# Side-chain substitutions in a minibinder against a DUF211 domain-containing protein

The binder covered a largely β-strand surface of the target, a DUF211 domain-containing protein from Nitrososphaerota, along with neighbouring loops and one side of a helix. Nothing was measured in the laboratory: all structures were computed, and each effect was called from the predicted interface.

Target sequence: MSEDPSSLSRVVLDILKPHIPSLVEFCREISKVKGVKKVNGIVVEVDAETDSIKLTVEGRNIDFDELQSVVKRLGAAIHSVDEVLVEG

Starting 90-residue binder: SRRALEELRKRVAKQFGKGIYEFLKENLRDPEERERADRLYEEAERLIDLIEEAFDAGDEEAYREYRRRLKRVKIELFKMRVRARRRLAQ

This is the structural model for those sequences.
């Protein structure tokens, strides 16, 4: 079991996103974040103004602050953090 | 640890509310909409405090209830921002 808190390897986020950008475009931009190797986006719910997305981000030493900044820049917001995995 | 994850969750929730609220106060003109943003932000901040209290007390039922209510408030704030951004683009 890894106990090195500096090595973020997976995070699962509940994202609120406007309909634009598309899910593919959104995930592509997230994939550019330092440390990110894989991005999986699942649409959970769509209403008139928003998409609710379950976003799984995997990699090594993921830069969470940069991830947060990219989400914000794309007009979306992190509603909650559902899972964090840290490896040593 | 569970506490470290909860502290991250609190930080994310506070940043969510504050960021949207600041945008709305800078960009909304209608007094009724501005007042609604005030009320939603105040409720979000109150719920964040209640969530922390429930977490510290080990009260899992209250914790889940307050998180659910916070989610609803945050969705409403986010929708207000989506609508405001749409109006500014027109």
């Amino acid at each position: 079991m890894s106990e090195d808190p500096s090595s973020l390897s997976r995070v699962v986020l509940d994202i609120l996103k406007p309909h634009i950008p598309s899910l593919v475009e959104f995930c592509r931009e997230i994939s550019k974040v330092k440390g990110v190797k894989k991005v999986n986006g699942i649409v959970v719910e769509v209403d008139a103004e928003t998409d609710s997305i379950k976003l799984t981000v995997e990699g090594r030493n993921i830069d969470f602050d940069e991830l947060q900044s990219v989400v914000k820049r794309l007009g979306a917001a992190i509603h909650s953090v559902d899972e964090v995995l840290v490896e040593g | 640890s569970r506490r470290a994850l909860e502290e991250l969750r609190k930080r994310v929730a506070k940043q969510f509310g504050k960021g949207i609220y600041e945008f709305l106060k800078e960009n909304l003109r209608d007094p009724e909409e501005r007042e609604r943003a005030d009320r939603l932000y105040e409720e979000a901040e109150r719920l964040i405090d209640l969530i922390e209290e429930a977490f510290d007390a080990g009260d899992e039922e209250a914790y889940r209830e307050y998180r659910r209510r916070l989610k609803r408030v945050k969705i409403e704030l986010f929708k207000m921002r989506v609508r405001a951004r749409r109006r500014l683009a027109q």

Binder helix 1 lay along target F64, Q68, I78, V81 and V84. Helix 3 ran from target D14 and H79, across L16, to the loop bearing E49. Each mutant was made from the baseline, the best design up to that point, and compared with it. All substitutions were in the binder.

## F16→Q

Computationally, the binder carrying F16→Q bound comparably to the baseline. In helix 1, the phenylalanine had packed against target L16, A77, I78 and H79. Glutamine kept A77 and I78 and hydrogen-bonded to the I78 backbone, which may have offset the lost packing. The substitution was not retained.

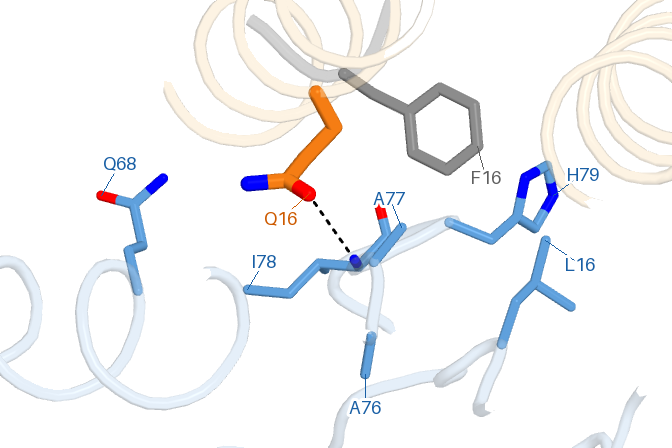
F16→Q near target L16, A77, I78 and H79, with the old side chain gray, the new one orange and target residues blue. Each close-up shows one of several predicted models, with close polar atoms joined by dashes; the text follows the consensus of the predictions, so the two can differ.

## F16→Q and E52→A

With F16→Q and E52→A in place, predicted binding was again about the same. Q16 made the same backbone hydrogen bond, while position 52, in helix 2, had no stable target contact as either residue. The baseline stood.

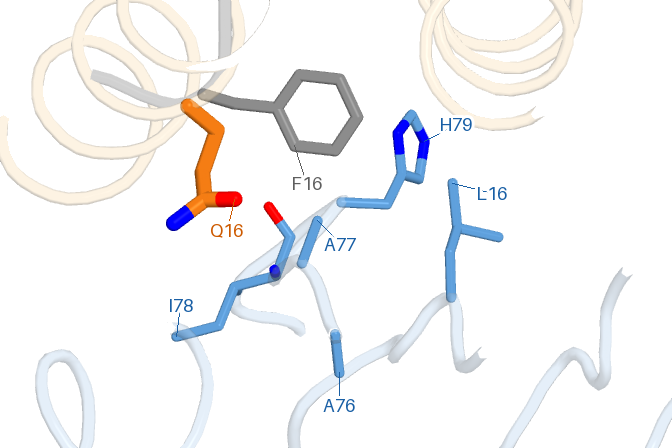
F16→Q beside target L16, A77, I78 and H79.

## F78→M

Carrying F78→M, the binder was impaired in predicted binding. The helix 3 phenylalanine had rested on target L16, K17, P18, T50, A76 and A77. Methionine no longer reached P18, and binder F16 also lost much of its packing. A flexible chain probably filled this broad patch less well than a rigid ring, and F78 was kept.

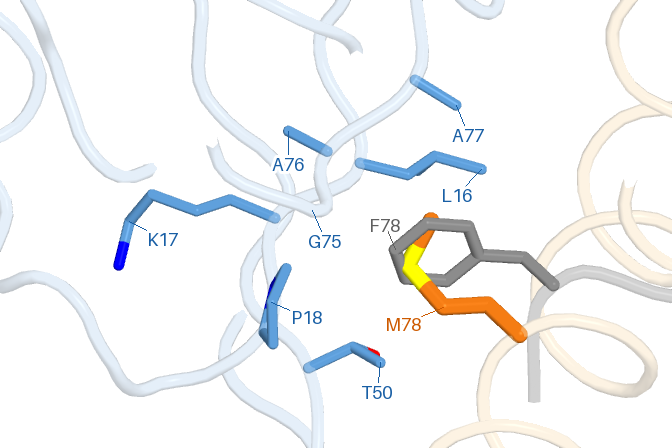
F78→M among target L16, K17, P18, T50, A76 and A77.

## Q15→L and F16→Y

The Q15→L, F16→Y mutant, modelled with the target, appeared to be a weaker binder and was discarded. Leucine could not make the hydrogen bond from Q15 to target Q68, and tyrosine touched target A77 and I78 but not L16 or H79. Either loss could have mattered.

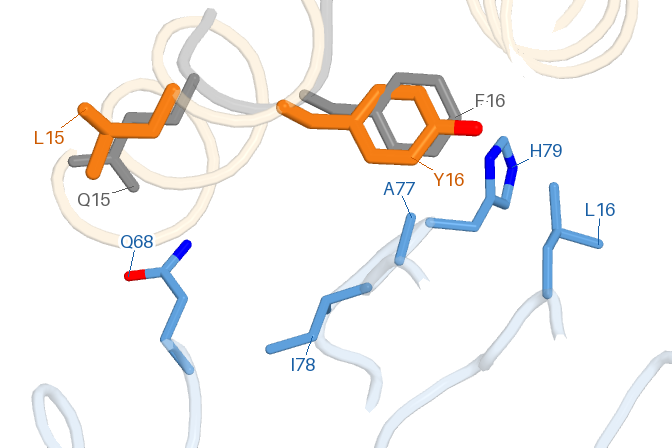
Q15→L and F16→Y near target L16, Q68, A77, I78 and H79.

## R9→A and R67→I

Computationally, the binder carrying R9→A and R67→I bound less well than the baseline. Alanine removed the helix 1 hydrogen bond from R9 to the backbone of target V81. In helix 3, R67 had only grazed target S80 and D82, and isoleucine made no lasting contact. The hydrogen bond was the more obvious loss, but the effects were not separated. Both arginines stayed.

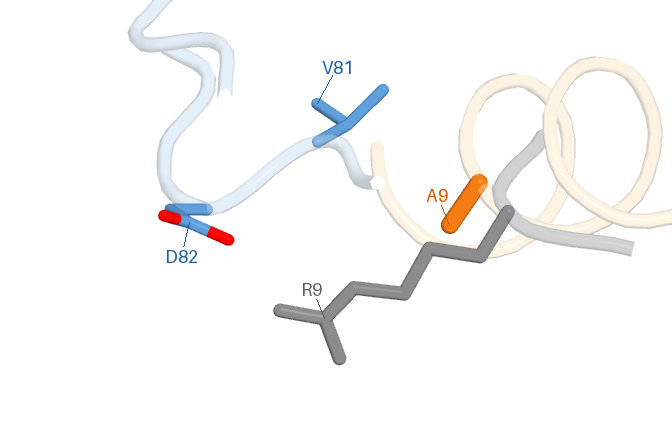
R9→A beside target V81 and D82.

## L8→I and R67→K

With L8→I and R67→K in place, the binder was predicted to bind worse. L8, in helix 1, had packed on target F64 and V81, whereas the β-branched isoleucine only brushed V81. K67 lost the marginal contacts of the arginine. Poorer hydrophobic packing was a plausible cause, and neither change was kept.

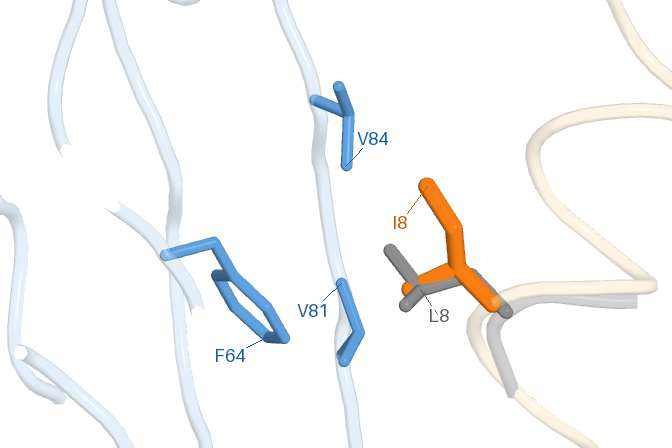
L8→I near target F64, V81 and V84.

## K74→L

Carrying K74→L, the binder was essentially unchanged in predicted binding. The helix 3 lysine had packed on target H79 and hydrogen-bonded to its backbone. Leucine preserved only the packing, which suggested that the bond contributed little. The starting design remained the baseline.

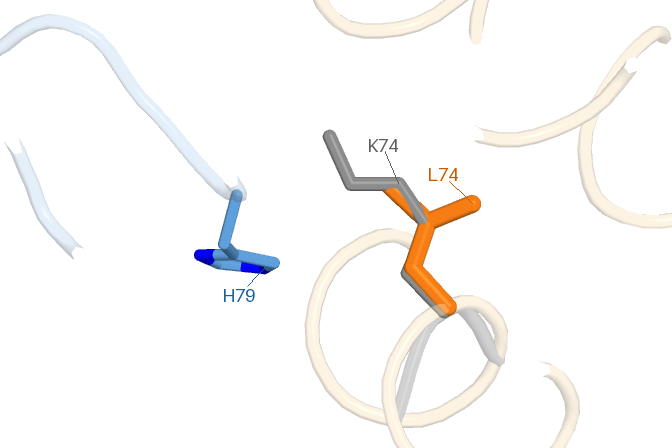
K74→L beside target H79.

## F16→Q and I75→K

The F16→Q, I75→K mutant, modelled with the target, appeared to be a far stronger binder and became the baseline. In helix 3, I75 had touched only target L16. Lysine kept that contact, packed on target H79 and formed salt bridges with E45 and D47, as suits a long aliphatic chain with a positive tip.

Q16 again bonded to the target I78 backbone, as did binder K74. Binder K71 gained a backbone hydrogen bond to target H79 and packing on S80, while binder L8 lost target V81. Because F16→Q alone had been neutral, the gain probably depended on K75, although the pair may have cooperated.

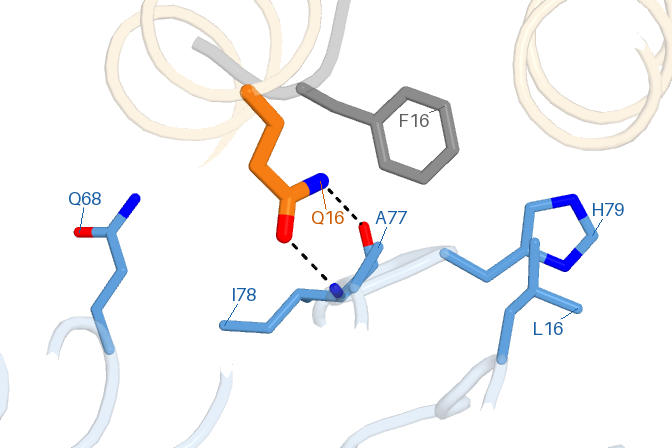
F16→Q near target L16, Q68, A77, I78 and H79.

## L8→W and R81→Y

Computationally, the binder carrying L8→W and R81→Y bound far less well than the new baseline and was rejected. Tryptophan kept target F64 and added D4, P5 and V84, but tyrosine lost the helix 3 hydrogen bond from R81 to the target G75 backbone. The recently gained contacts of binder K71 and K74 also disappeared, perhaps because the bulkier side chains shifted the binder.

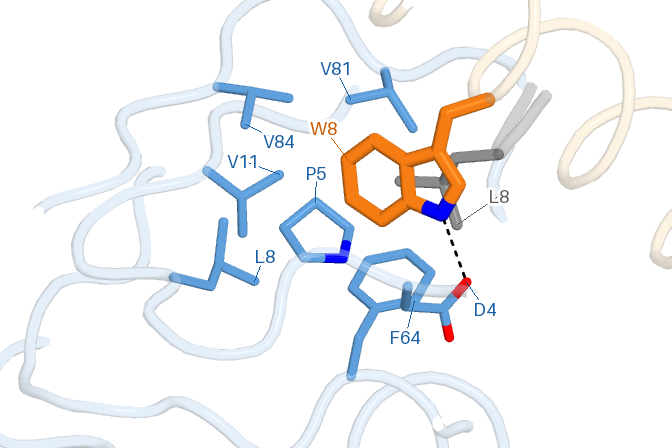
L8→W near target D4, P5, F64, V81 and V84.

## L8→V and R11→G

With L8→V and R11→G in place, predicted binding was worse, and the baseline held. Valine still touched target F64, but glycine removed the salt bridge that R11 made with target D65 in this baseline. Binder K75 also stopped packing on target H79. Glycine tends to destabilize helices, so helix 1 itself may have suffered.

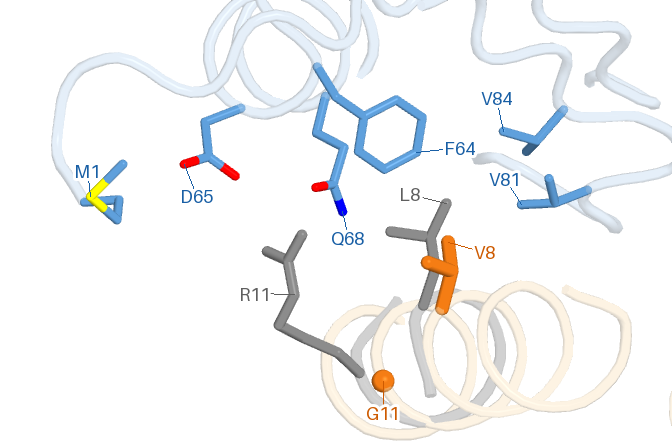
L8→V and R11→G near target F64, D65, Q68, V81 and V84.

## L8→Q

Carrying L8→Q, the binder was severely impaired in predicted binding. Glutamine only skimmed target F64 and V81, and binder K71 and K75 lost packing on target S80 and H79, respectively. A polar amide seemed ill suited to this hydrophobic patch, with effects that reached helix 3. L8 was kept.

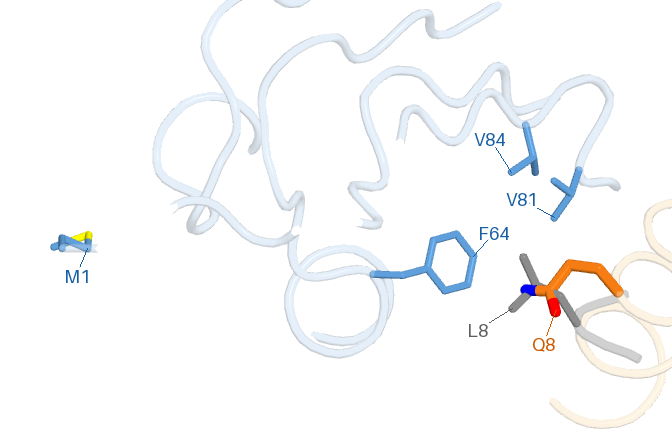
L8→Q near target F64, V81 and V84.

## K74→Q and F78→L

The K74→Q, F78→L mutant appeared to be a weaker binder in the model and was dropped. Q74 packed on and hydrogen-bonded to target H79 but lost the bond to the I78 backbone. L78 retained target L16, K17 and T50 while leaving G75, A76 and A77 uncovered. The smaller footprint recalled F78→M, though K74→Q may have contributed.

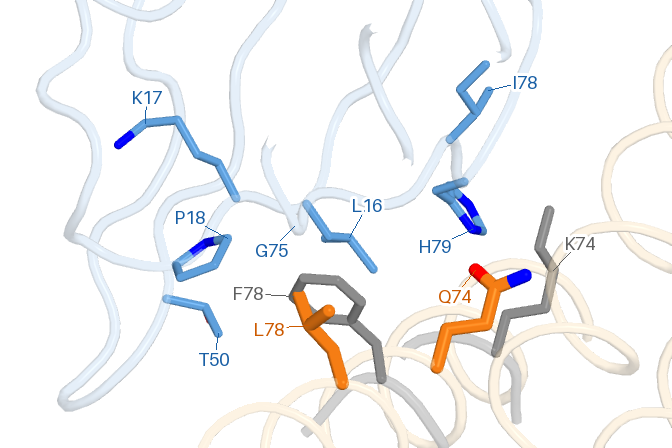
K74→Q and F78→L near target L16, K17, T50, G75, I78 and H79.

## K75→V

Computationally, the binder carrying K75→V bound far less well than the baseline. Like the original isoleucine, valine touched only target L16. The salt bridges to target E45 and D47 and the packing on H79 vanished, as did the contacts that binder K71 and K74 had gained. This single substitution isolated the importance of K75, which was retained.

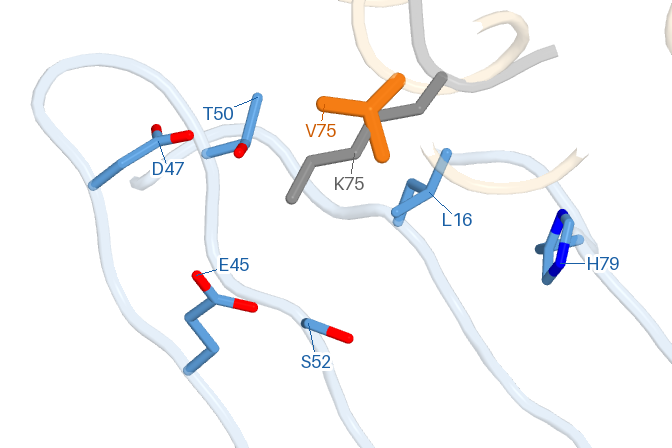
K75→V near target L16, E45, D47 and H79.

## Q16→N and F78→Y

With Q16→N and F78→Y in place, the binder was predicted to bind far worse. Asparagine, a methylene shorter than glutamine, lost the hydrogen bond to the target I78 backbone and hardly met A77 or I78. Tyrosine kept most of the ring's packing and bonded to the target G75 backbone. Insufficient reach at position 16 was one possible cause, and neither change was adopted.

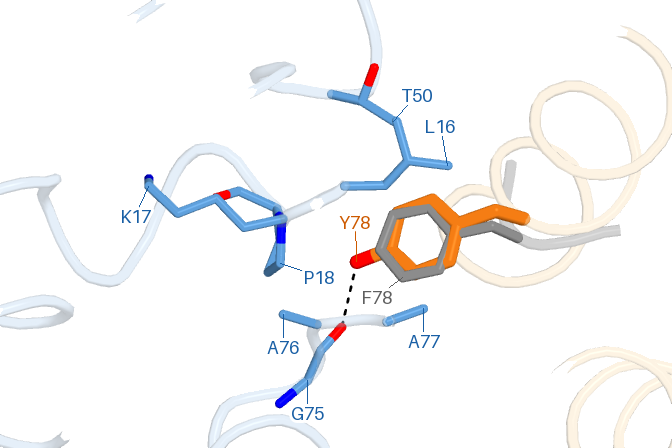
F78→Y among target L16, K17, T50, G75, A76 and A77.

## L8→I and F78→Y

Carrying L8→I and F78→Y, the binder was impaired in predicted binding. I8 packed on target V81 and V84 as well as F64, and Y78 kept the phenylalanine's contacts while bonding to the target G75 backbone. These added contacts did not explain the decline. The baseline was unchanged.

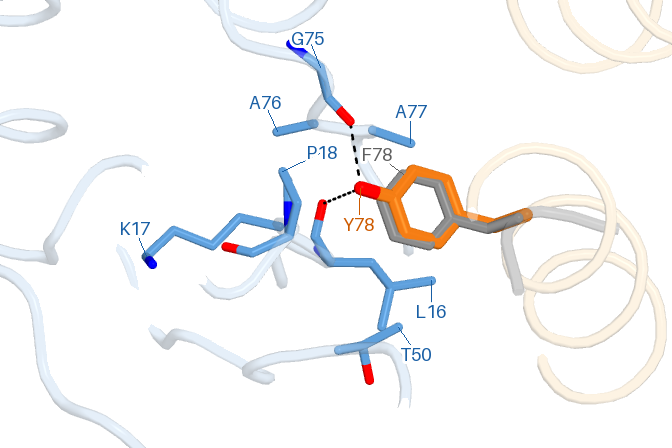
F78→Y beside target L16, K17, T50, G75, A76 and A77.

## K74→L

The K74→L mutant, now modelled with Q16 and K75 present, appeared to be a stronger binder and became the baseline. Leucine gave up hydrogen bonds to the backbone of target I78 and H79 and lay only loosely against L16 and H79. Elsewhere, binder V12 regained target V81, and binder R81 bonded to the target A76 backbone.

The leucine's own contacts did not account for the gain. Removing a positive charge next to K75 may have helped, which would fit the neutral result before that lysine was introduced.

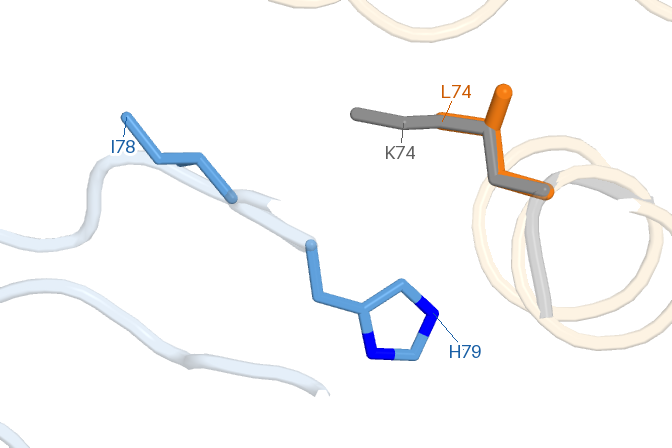
K74→L beside target I78 and H79.

## R81→F

Computationally, the binder carrying R81→F bound comparably to the baseline. Phenylalanine lost the hydrogen bonds to the backbone of target G75 and A76 and made only glancing contact with G75. Binder F78 gained packing on target P18 and G75, possibly in compensation. R81 stayed, although its bonds seemed dispensable.

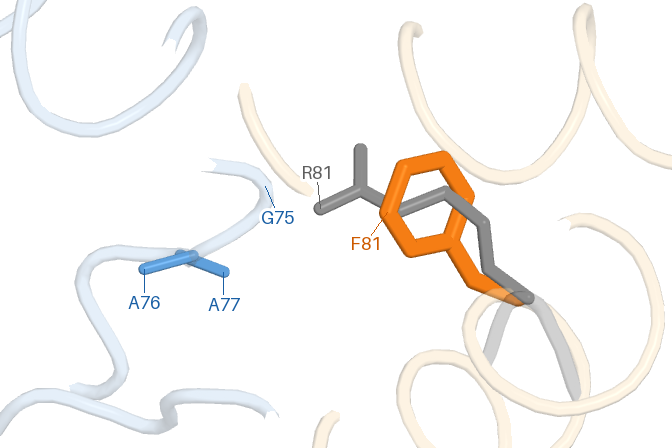
R81→F near target G75, A76 and A77.

## R81→H and V82→F

With R81→H and V82→F in place, predicted binding was worse, and the mutant was set aside. Histidine made no persistent contact, and F82 packed on target P18 rather than E49. Binder K75 lost its salt bridge to target E45, and binder K79 its packing on E49. Since R81→F had been tolerated, the larger residue at 82 was a plausible cause, though it was not tested alone.

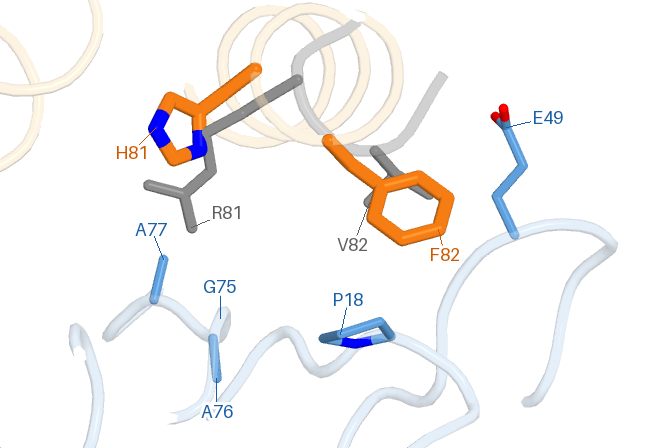
R81→H and V82→F near target P18, E49, G75 and A76.

## The best design and the target's preferences

The best design combined F16→Q, K74→L and I75→K. Its interface was modelled with confidence, and its predicted binding was far better than that of the starting design.

Final sequence: SRRALEELRKRVAKQQGKGIYEFLKENLRDPEERERADRLYEEAERLIDLIEEAFDAGDEEAYREYRRRLKRVLKELFKMRVRARRRLAQ

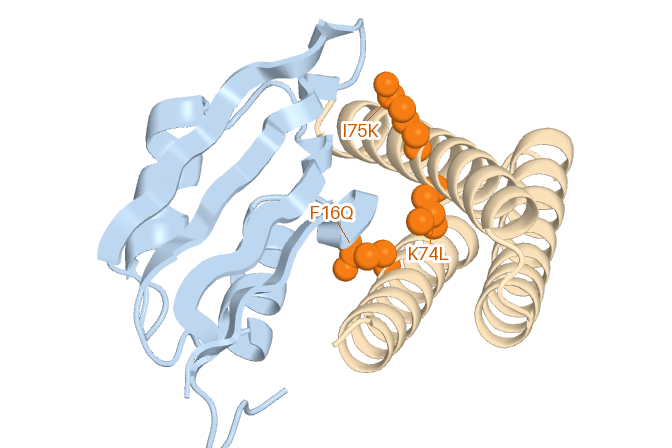
The final complex, with the target pale blue, the binder pale orange and the side chains that differ from the start as orange spheres.

The predictions most clearly favored three binder residues: lysine at 75, crossing target L16 and H79 to reach E45 and D47; leucine at 8, against target F64; and phenylalanine at 78, covering target L16, K17, T50, A76 and A77. With K75 present, they preferred leucine to lysine at 74. Glutamine at 16 reached the target I78 backbone but gave no advantage alone.

Around these, binder L5 and V12 supplied hydrophobic packing, K71 engaged target D14, H79 and S80, and K79, V82 and R83 met target E49, though none was varied alone. Binder R9, R11 and Q15 made polar contacts with target V81, D65 and Q68, respectively, and appeared worth keeping, on the evidence of paired substitutions only. Position 81 tolerated phenylalanine.

The predictions disfavored a short hydrophobic residue at 75, polar glutamine at 8 and flexible methionine at 78. Every other replacement at 8 or 78 also fared worse, as did asparagine at 16 and phenylalanine at 82, but always alongside a second change. Extra contacts alone were no guarantee of better predicted binding.